Biochemist: Our target is a GON domain-containing protein, or possibly one domain of it, paired with a 94-residue minibinder.

Target sequence: MGDKDLVGRCGLYCGACGIYRAHKDDGEYLGRVASFLKCPPEKVRCEGCQVLTPECWGNECEIVKCLNEKGHQFCYECSAYDKHTCQRFEKFSGEYLKEDKVDLRANLSRIKAGEVDAWLKESAENFRCIHCGKPLPTSSFRKKCYHCGQELPS

Starting binder: SPHHKIESVEDLLEMLEEFKEHAPFLLLDFEHKDGKIILYFRIDDDGEERILRMEFDDDIEFEDFLPLFMDELGPYLSHHEKMFFFNFFDHYLN

Computed backbone of the complex, before any changes:
Amino acid sequence: MGDKDLVGRCGLYCGACGIYRAHKDDGEYLGRVASFLKCPPEKVRCEGCQVLTPECWGNECEIVKCLNEKGHQFCYECSAYDKHTCQRFEKFSGEYLKEDKVDLRANLSRIKAGEVDAWLKESAENFRCIHCGKPLPTSSFRKKCYHCGQELPS
Amino acid sequence: SPHHKIESVEDLLEMLEEFKEHAPFLLLDFEHKDGKIILYFRIDDDGEERILRMEFDDDIEFEDFLPLFMDELGPYLSHHEKMFFFNFFDHYLN
């Protein structure tokens, strides 16, 4: 799949974003996410951060707000990125690396190098339940697939 | 680790220990003392780091605990931290 809308502006694969997955999977999972976030389910909508509408949850993302204000598509376009002086991105990427084992800087390097199609294909394969094959969001704490109920490896 | 629901104070304490193990930069510590569960969080309050102390009766039901916990802590959480907490708590709900 070459869906460029899933190329996260911060380096996240949007197909594995918790909000995107809640929107696409709908049903009980969407209901639980919306209830936890204390918002209506229609606010939990996302087609990827490249194509956010005003009603989408992603508009509350500090990374997206910053990129829109600066007129950048990706974080690597900002002068602070290579200097590692953007506190917002350093905190955000550090959390993903530590908690979800997702290296946003490595992803952005591949995106910048034009490896988008390969990266999207690999990401779609990597973020799936090994039992039922359905897509899953990133999570260091997800011990069970919410699609099929089976235990996931650590 | 096997899935299990929070049905007792022991279940809640076990959950908090797992949470502390995975997010020690947020949950600094907790204690169970004199019928209370006390939590200590590191938060960023308008650019200033401080400790947020939360106290609950140890017989609180999990379905009552979670909304109160999120009401008090939520204003200090980033988007990713909120989804992190959702994924963590969803494990104990399902």

What does the site look like?

Structural biologist: It mixes hydrophobic target residues, including V33, F36, W57 and F141, with charged ones such as R32, K38 and K143. The binder meets it mainly through helix 3. Every structure and binding outcome here is computed, not measured.

Biochemist: What is your verdict on E18->L: a help, a hindrance, or neither?

Structural biologist: A predicted hindrance. In helix 1, E18 forms a salt bridge with target K143, whereas leucine finds no lasting partner. The binder also shifts, gaining a contact with target W57 but losing others with E99, F141 and R142.

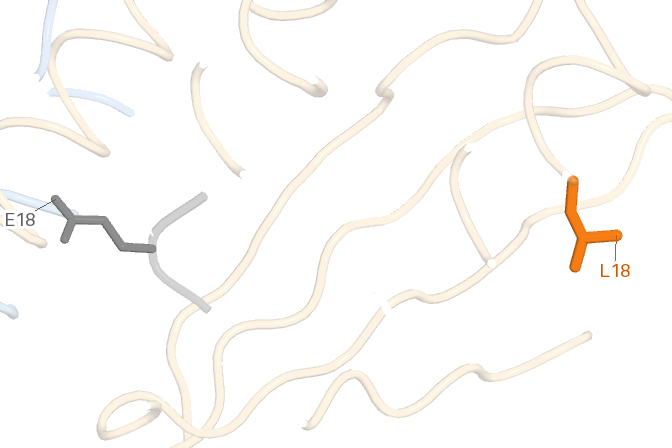
E18->L with the old binder overlaid on the new pose, old side chain gray and new orange; target residues, blue in other close-ups, are too distant to appear. Here and below, any dashes link polar atoms that lie close in one sampled model; some don't hold up in repeat predictions, and the text doesn't count them.

Biochemist: With A23->F, would the complex be more or less stable?

Structural biologist: Far more stable in the prediction, making this the current lead. The loop alanine has no steady contact, and phenylalanine only grazes target K98 and F141. The benefit may be indirect: binder H22 gains a backbone hydrogen bond to target K98, while binder H80 and F84 make new contacts with target Y96.

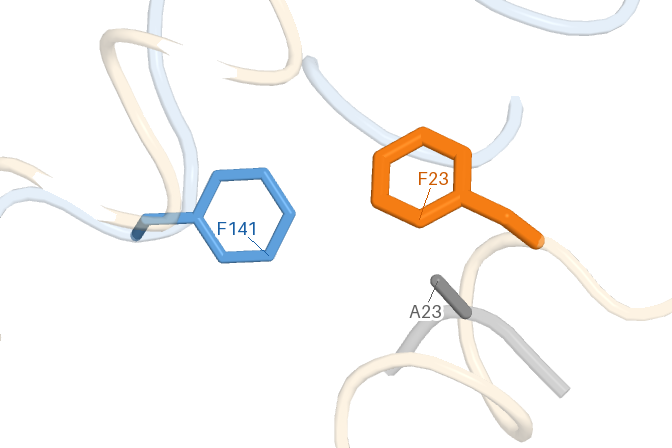
A23->F beside target F141.

Biochemist: Would P67->D bind less well than the current lead?

Structural biologist: No, it is predicted to bind better, and the change is kept. This helix 2 position trades a backbone hydrogen bond to target K38 for a salt bridge. A second carboxylate, alongside binder D71, plausibly suits that positive lysine.

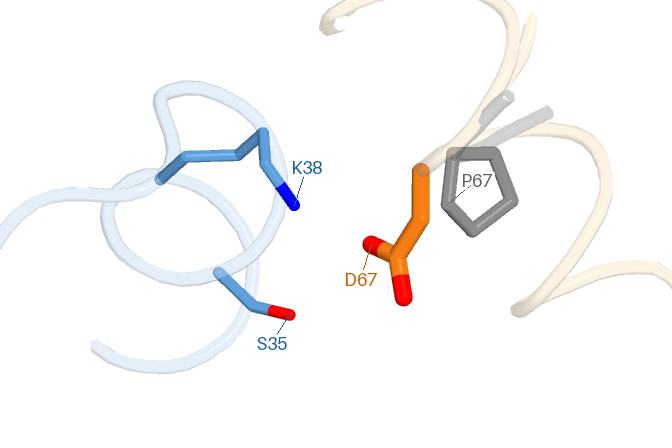
P67->D with target S35 and K38.

Biochemist: Claim: F86->M makes a better binder. Agree or disagree?

Structural biologist: Disagree; predicted binding is far worse. From helix 3, F86 nestles against target Y29, R32, V33 and F36. Methionine reaches only the last two, suggesting that a flexible chain cannot replace the broad ring.

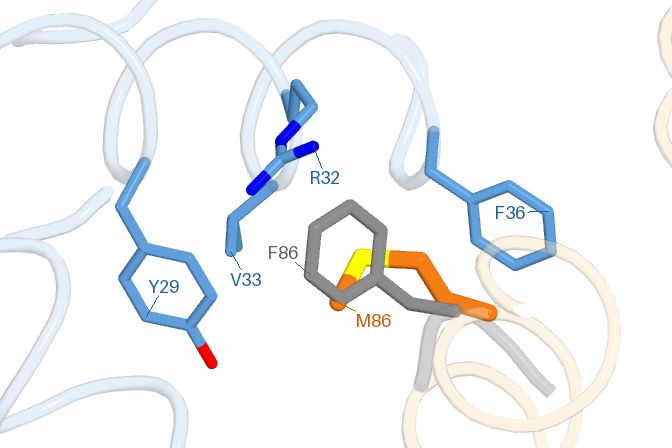
F86->M with target Y29, R32, V33 and F36.

Biochemist: Does F86->D help, hinder, or neither?

Structural biologist: It greatly hinders predicted binding. This candidate cannot be placed reliably, so its contacts are unknown. A short, charged side chain probably suits this largely nonpolar patch poorly.

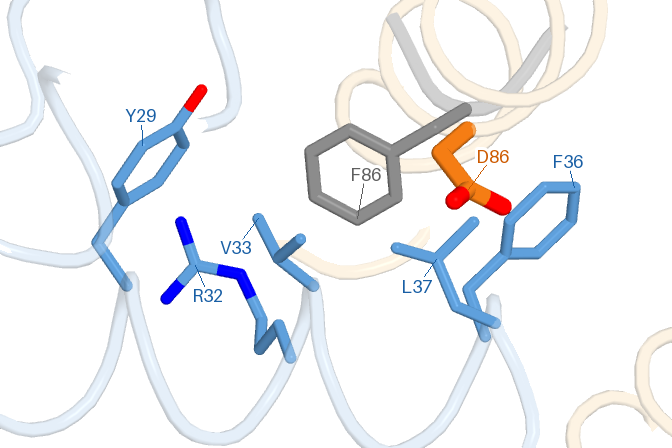
F86->D overlaid on the earlier pose, with target Y29, R32, V33, F36 and L37.

Biochemist: Would D90->I make the complex more or less stable?

Structural biologist: Less stable, as modelled. Both side chains lie against target R32 from helix 3, but only aspartate forms a salt bridge. Losing that charge pair is the likely cost.

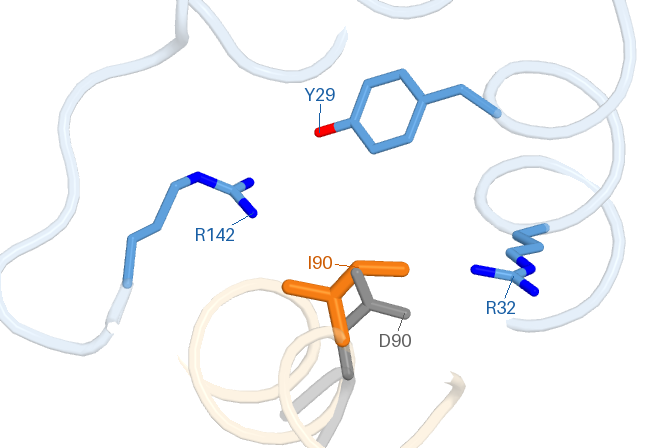
D90->I with target Y29, R32 and R142.

Biochemist: Would F86->Y bind less well?

Structural biologist: Yes, far less well by prediction. Tyrosine keeps phenylalanine's packing partners and adds a hydrogen bond to target R32, so the contacts don't explain the drop. Perhaps the hydroxyl is costly to bury.

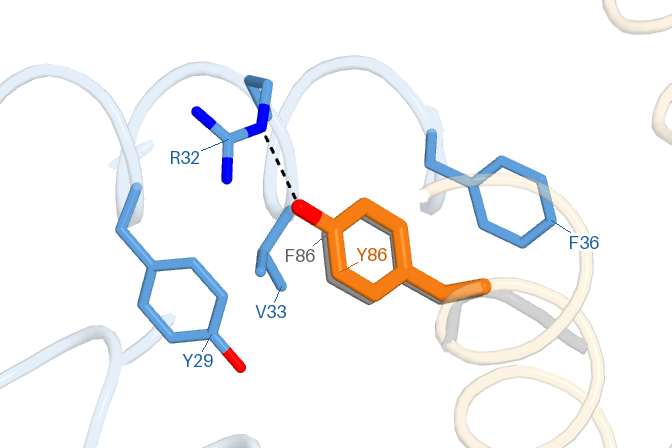
F86->Y with target Y29, R32, V33 and F36.

Biochemist: Claim: L66->E improves on the current lead. Agreed?

Structural biologist: No; it is expected to bind worse. In helix 2, leucine only brushes target F36, while glutamate packs against it. More contact may be unhelpful when it brings a charge to a hydrophobic ring.

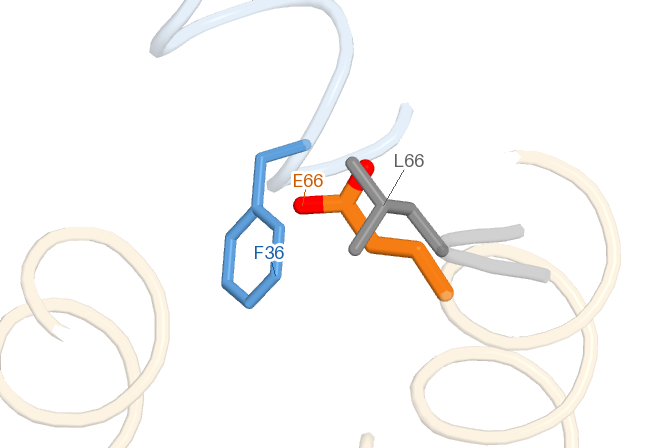
L66->E beside target F36.

Biochemist: Your verdict on H91->Q?

Structural biologist: A predicted help, and it joins the current lead. Histidine in helix 3 rests on target K143, whereas glutamine only skims K143 and F141. Those lighter contacts don't account for the gain.

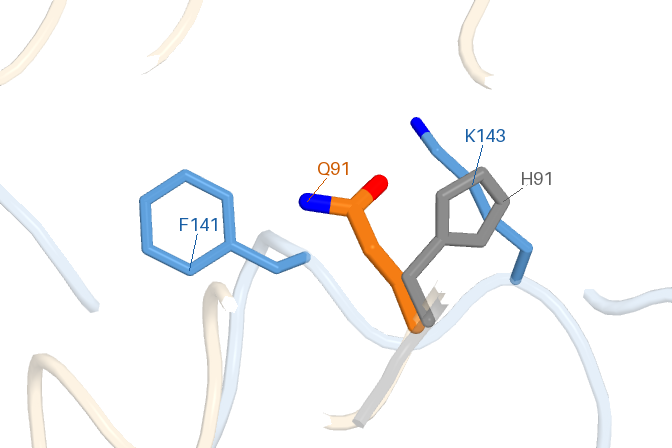
H91->Q with target F141 and K143.

Biochemist: If F86->H goes in, is the complex more or less stable?

Structural biologist: Less stable, as computed. Histidine retains target R32, V33 and F36 but loses Y29, and new polar contacts elsewhere with target E99 and R142 don't compensate. Together, the replacements suggest that this patch prefers both the shape and the nonpolar character of phenylalanine.

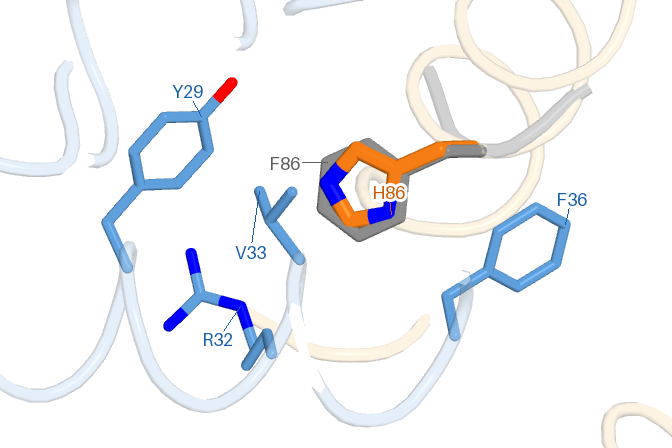
F86->H with target Y29, R32, V33 and F36.

Biochemist: Would N94->W bind less well?

Structural biologist: No, about as well in the prediction, so the current lead stands. The binder's terminal asparagine touches target R32. Tryptophan also covers target K144, C145 and Y146, with a backbone hydrogen bond to K144, yet brings no clear benefit.

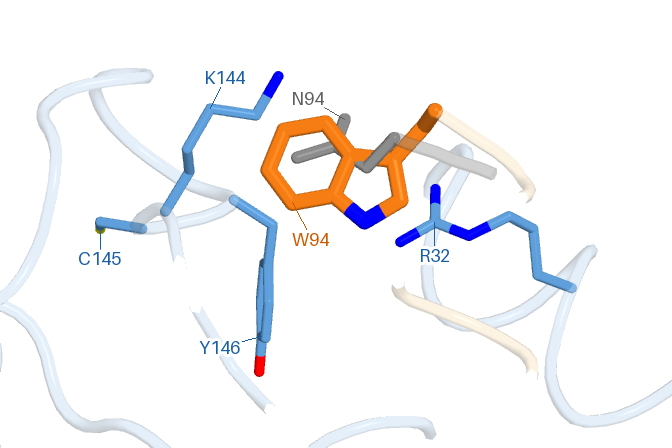
N94->W with target R32, K144, C145 and Y146.

Biochemist: Claim: N94->F is the better binder. Agree or disagree?

Structural biologist: Disagree; predicted binding is about equal, and asparagine stays. Phenylalanine likewise extends from target R32 to K144, C145 and Y146. Possibly the cost of ordering a chain end offsets the extra packing.

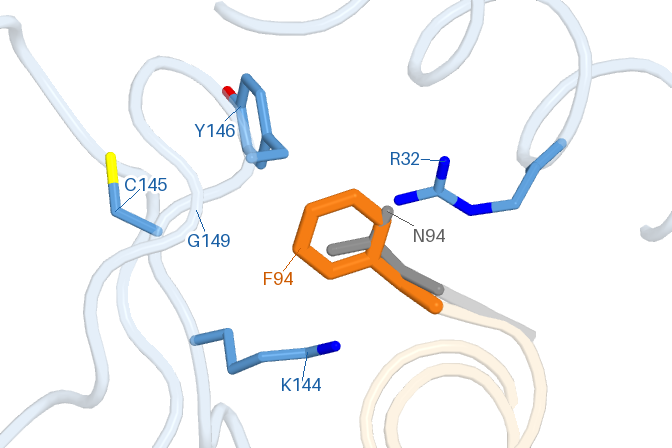
N94->F with target R32, K144, C145, Y146 and G149.

Biochemist: Is F23->R a help, a hindrance, or neither?

Structural biologist: Neither, as modelled, so phenylalanine remains. Arginine exchanges packing on target F141 for a salt bridge with target E99, which binder H22 now contacts too. It also approaches the positive target K98, so gains and losses may cancel.

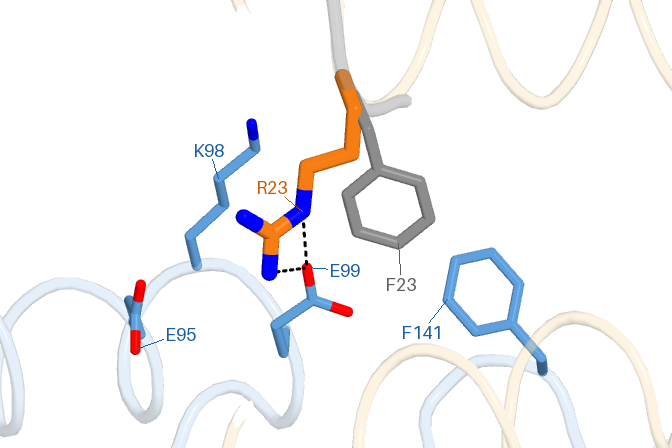
F23->R with target E95, K98, E99 and F141.

Biochemist: Would F88->Y leave the complex more or less stable?

Structural biologist: About equally stable by prediction, and it isn't adopted. Either ring reaches target F141 from helix 3, and binder Q91 now settles against target K143. A hydroxyl seems tolerated here, unlike at binder position 86.

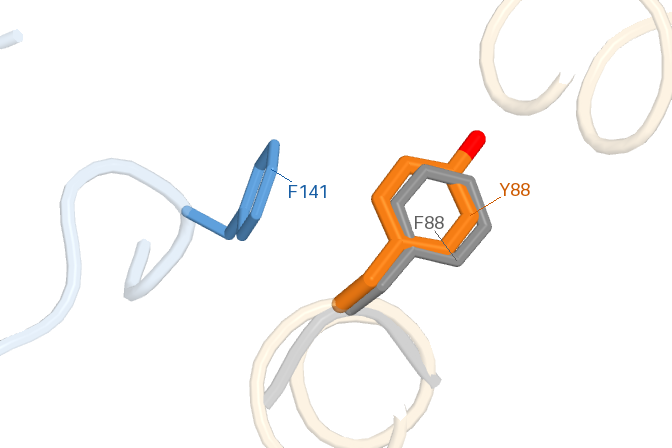
F88->Y beside target F141.

Biochemist: Would the F89->E candidate bind less well?

Structural biologist: Yes, its predicted binding is far weaker. F89 in helix 3 packs against target F36, which glutamate scarcely reaches. Binder F69, M70 and L93 also lose contacts with target F36, K38 and R32, respectively, suggesting that the surrounding packing loosens.

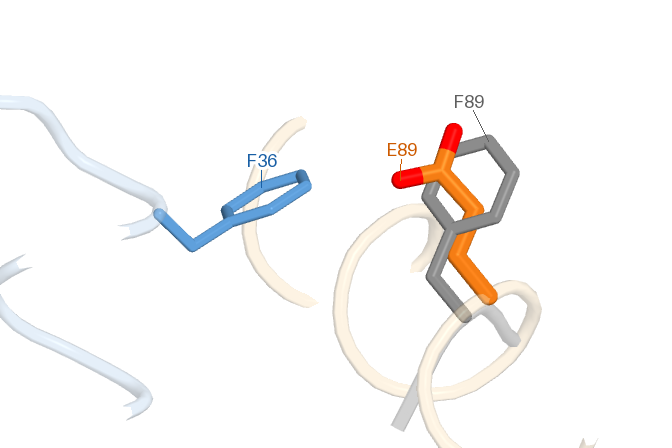
F89->E beside target F36.

Biochemist: Claim: H79->Y beats the current lead. Do you agree?

Structural biologist: No; they are predicted to be about equal, so histidine stays. From helix 3, both touch target W57 and C61. Tyrosine adds target I19 and G58 but gives up the hydrogen bond to W57, while binder M83 loses target L37. That looks like an even trade.

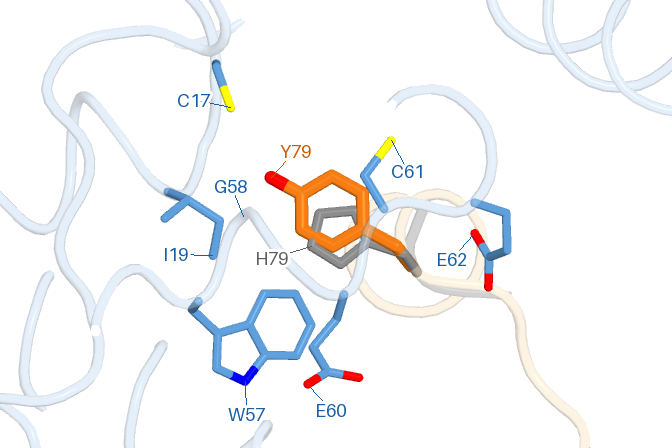
H79->Y with target residues including I19, W57, G58 and C61.

Biochemist: And F89->V: help, hindrance, or neither?

Structural biologist: A hindrance to predicted binding. Valine still meets target F36, but binder F69, M83 and L93 lose contacts with target F36, V33 and R32, respectively. Being hydrophobic seems insufficient; the ring's bulk may support its neighbors.

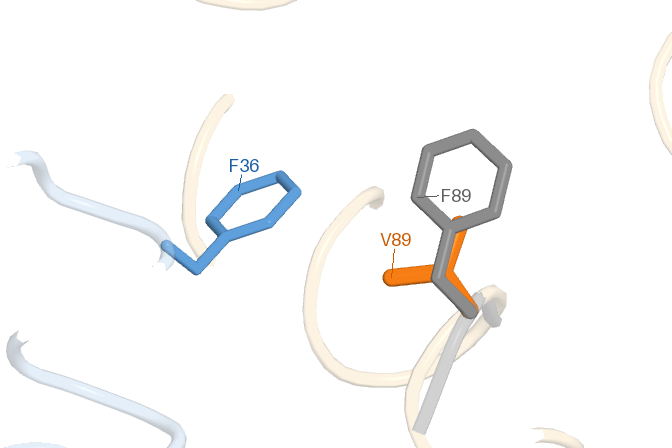
F89->V beside target F36.

Biochemist: Which candidate ranks best overall?

Structural biologist: The one carrying A23->F/P67->D/H91->Q. It is predicted to bind far better than the start, with a confidently modelled interface.

Its sequence: SPHHKIESVEDLLEMLEEFKEHFPFLLLDFEHKDGKIILYFRIDDDGEERILRMEFDDDIEFEDFLDLFMDELGPYLSHHEKMFFFNFFDQYLN

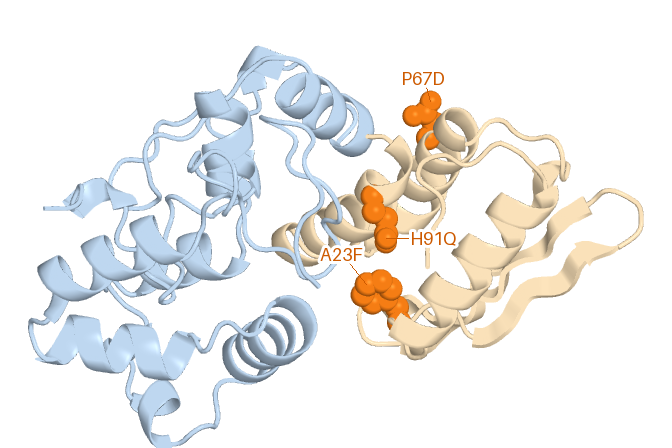
The whole final complex, target pale blue and binder pale orange, with side chains that differ from the start as orange spheres.

Biochemist: So what does this target want from a binder?

Structural biologist: The predictions favor hydrophobic packing flanked by matched charges. Binder positions 86 and 89 do best with phenylalanine against the target helix bearing F36, where binder L66, F69 and M70 also gather. Acidic residues are favored at binder 67 and 90, facing target K38 and R32. Glutamate also beats leucine at binder 18, although its salt bridge is absent from the final model.

At binder 23, phenylalanine far outperforms alanine, and arginine does about as well as phenylalanine. At 91, glutamine is preferred to histidine. Tyrosine at 79 or 88 and large rings at 94 are tolerated without clear gain.

The predictions argue against putting acidic side chains beside target F36, shrinking binder F86 or F89, or adding even a hydroxyl to F86.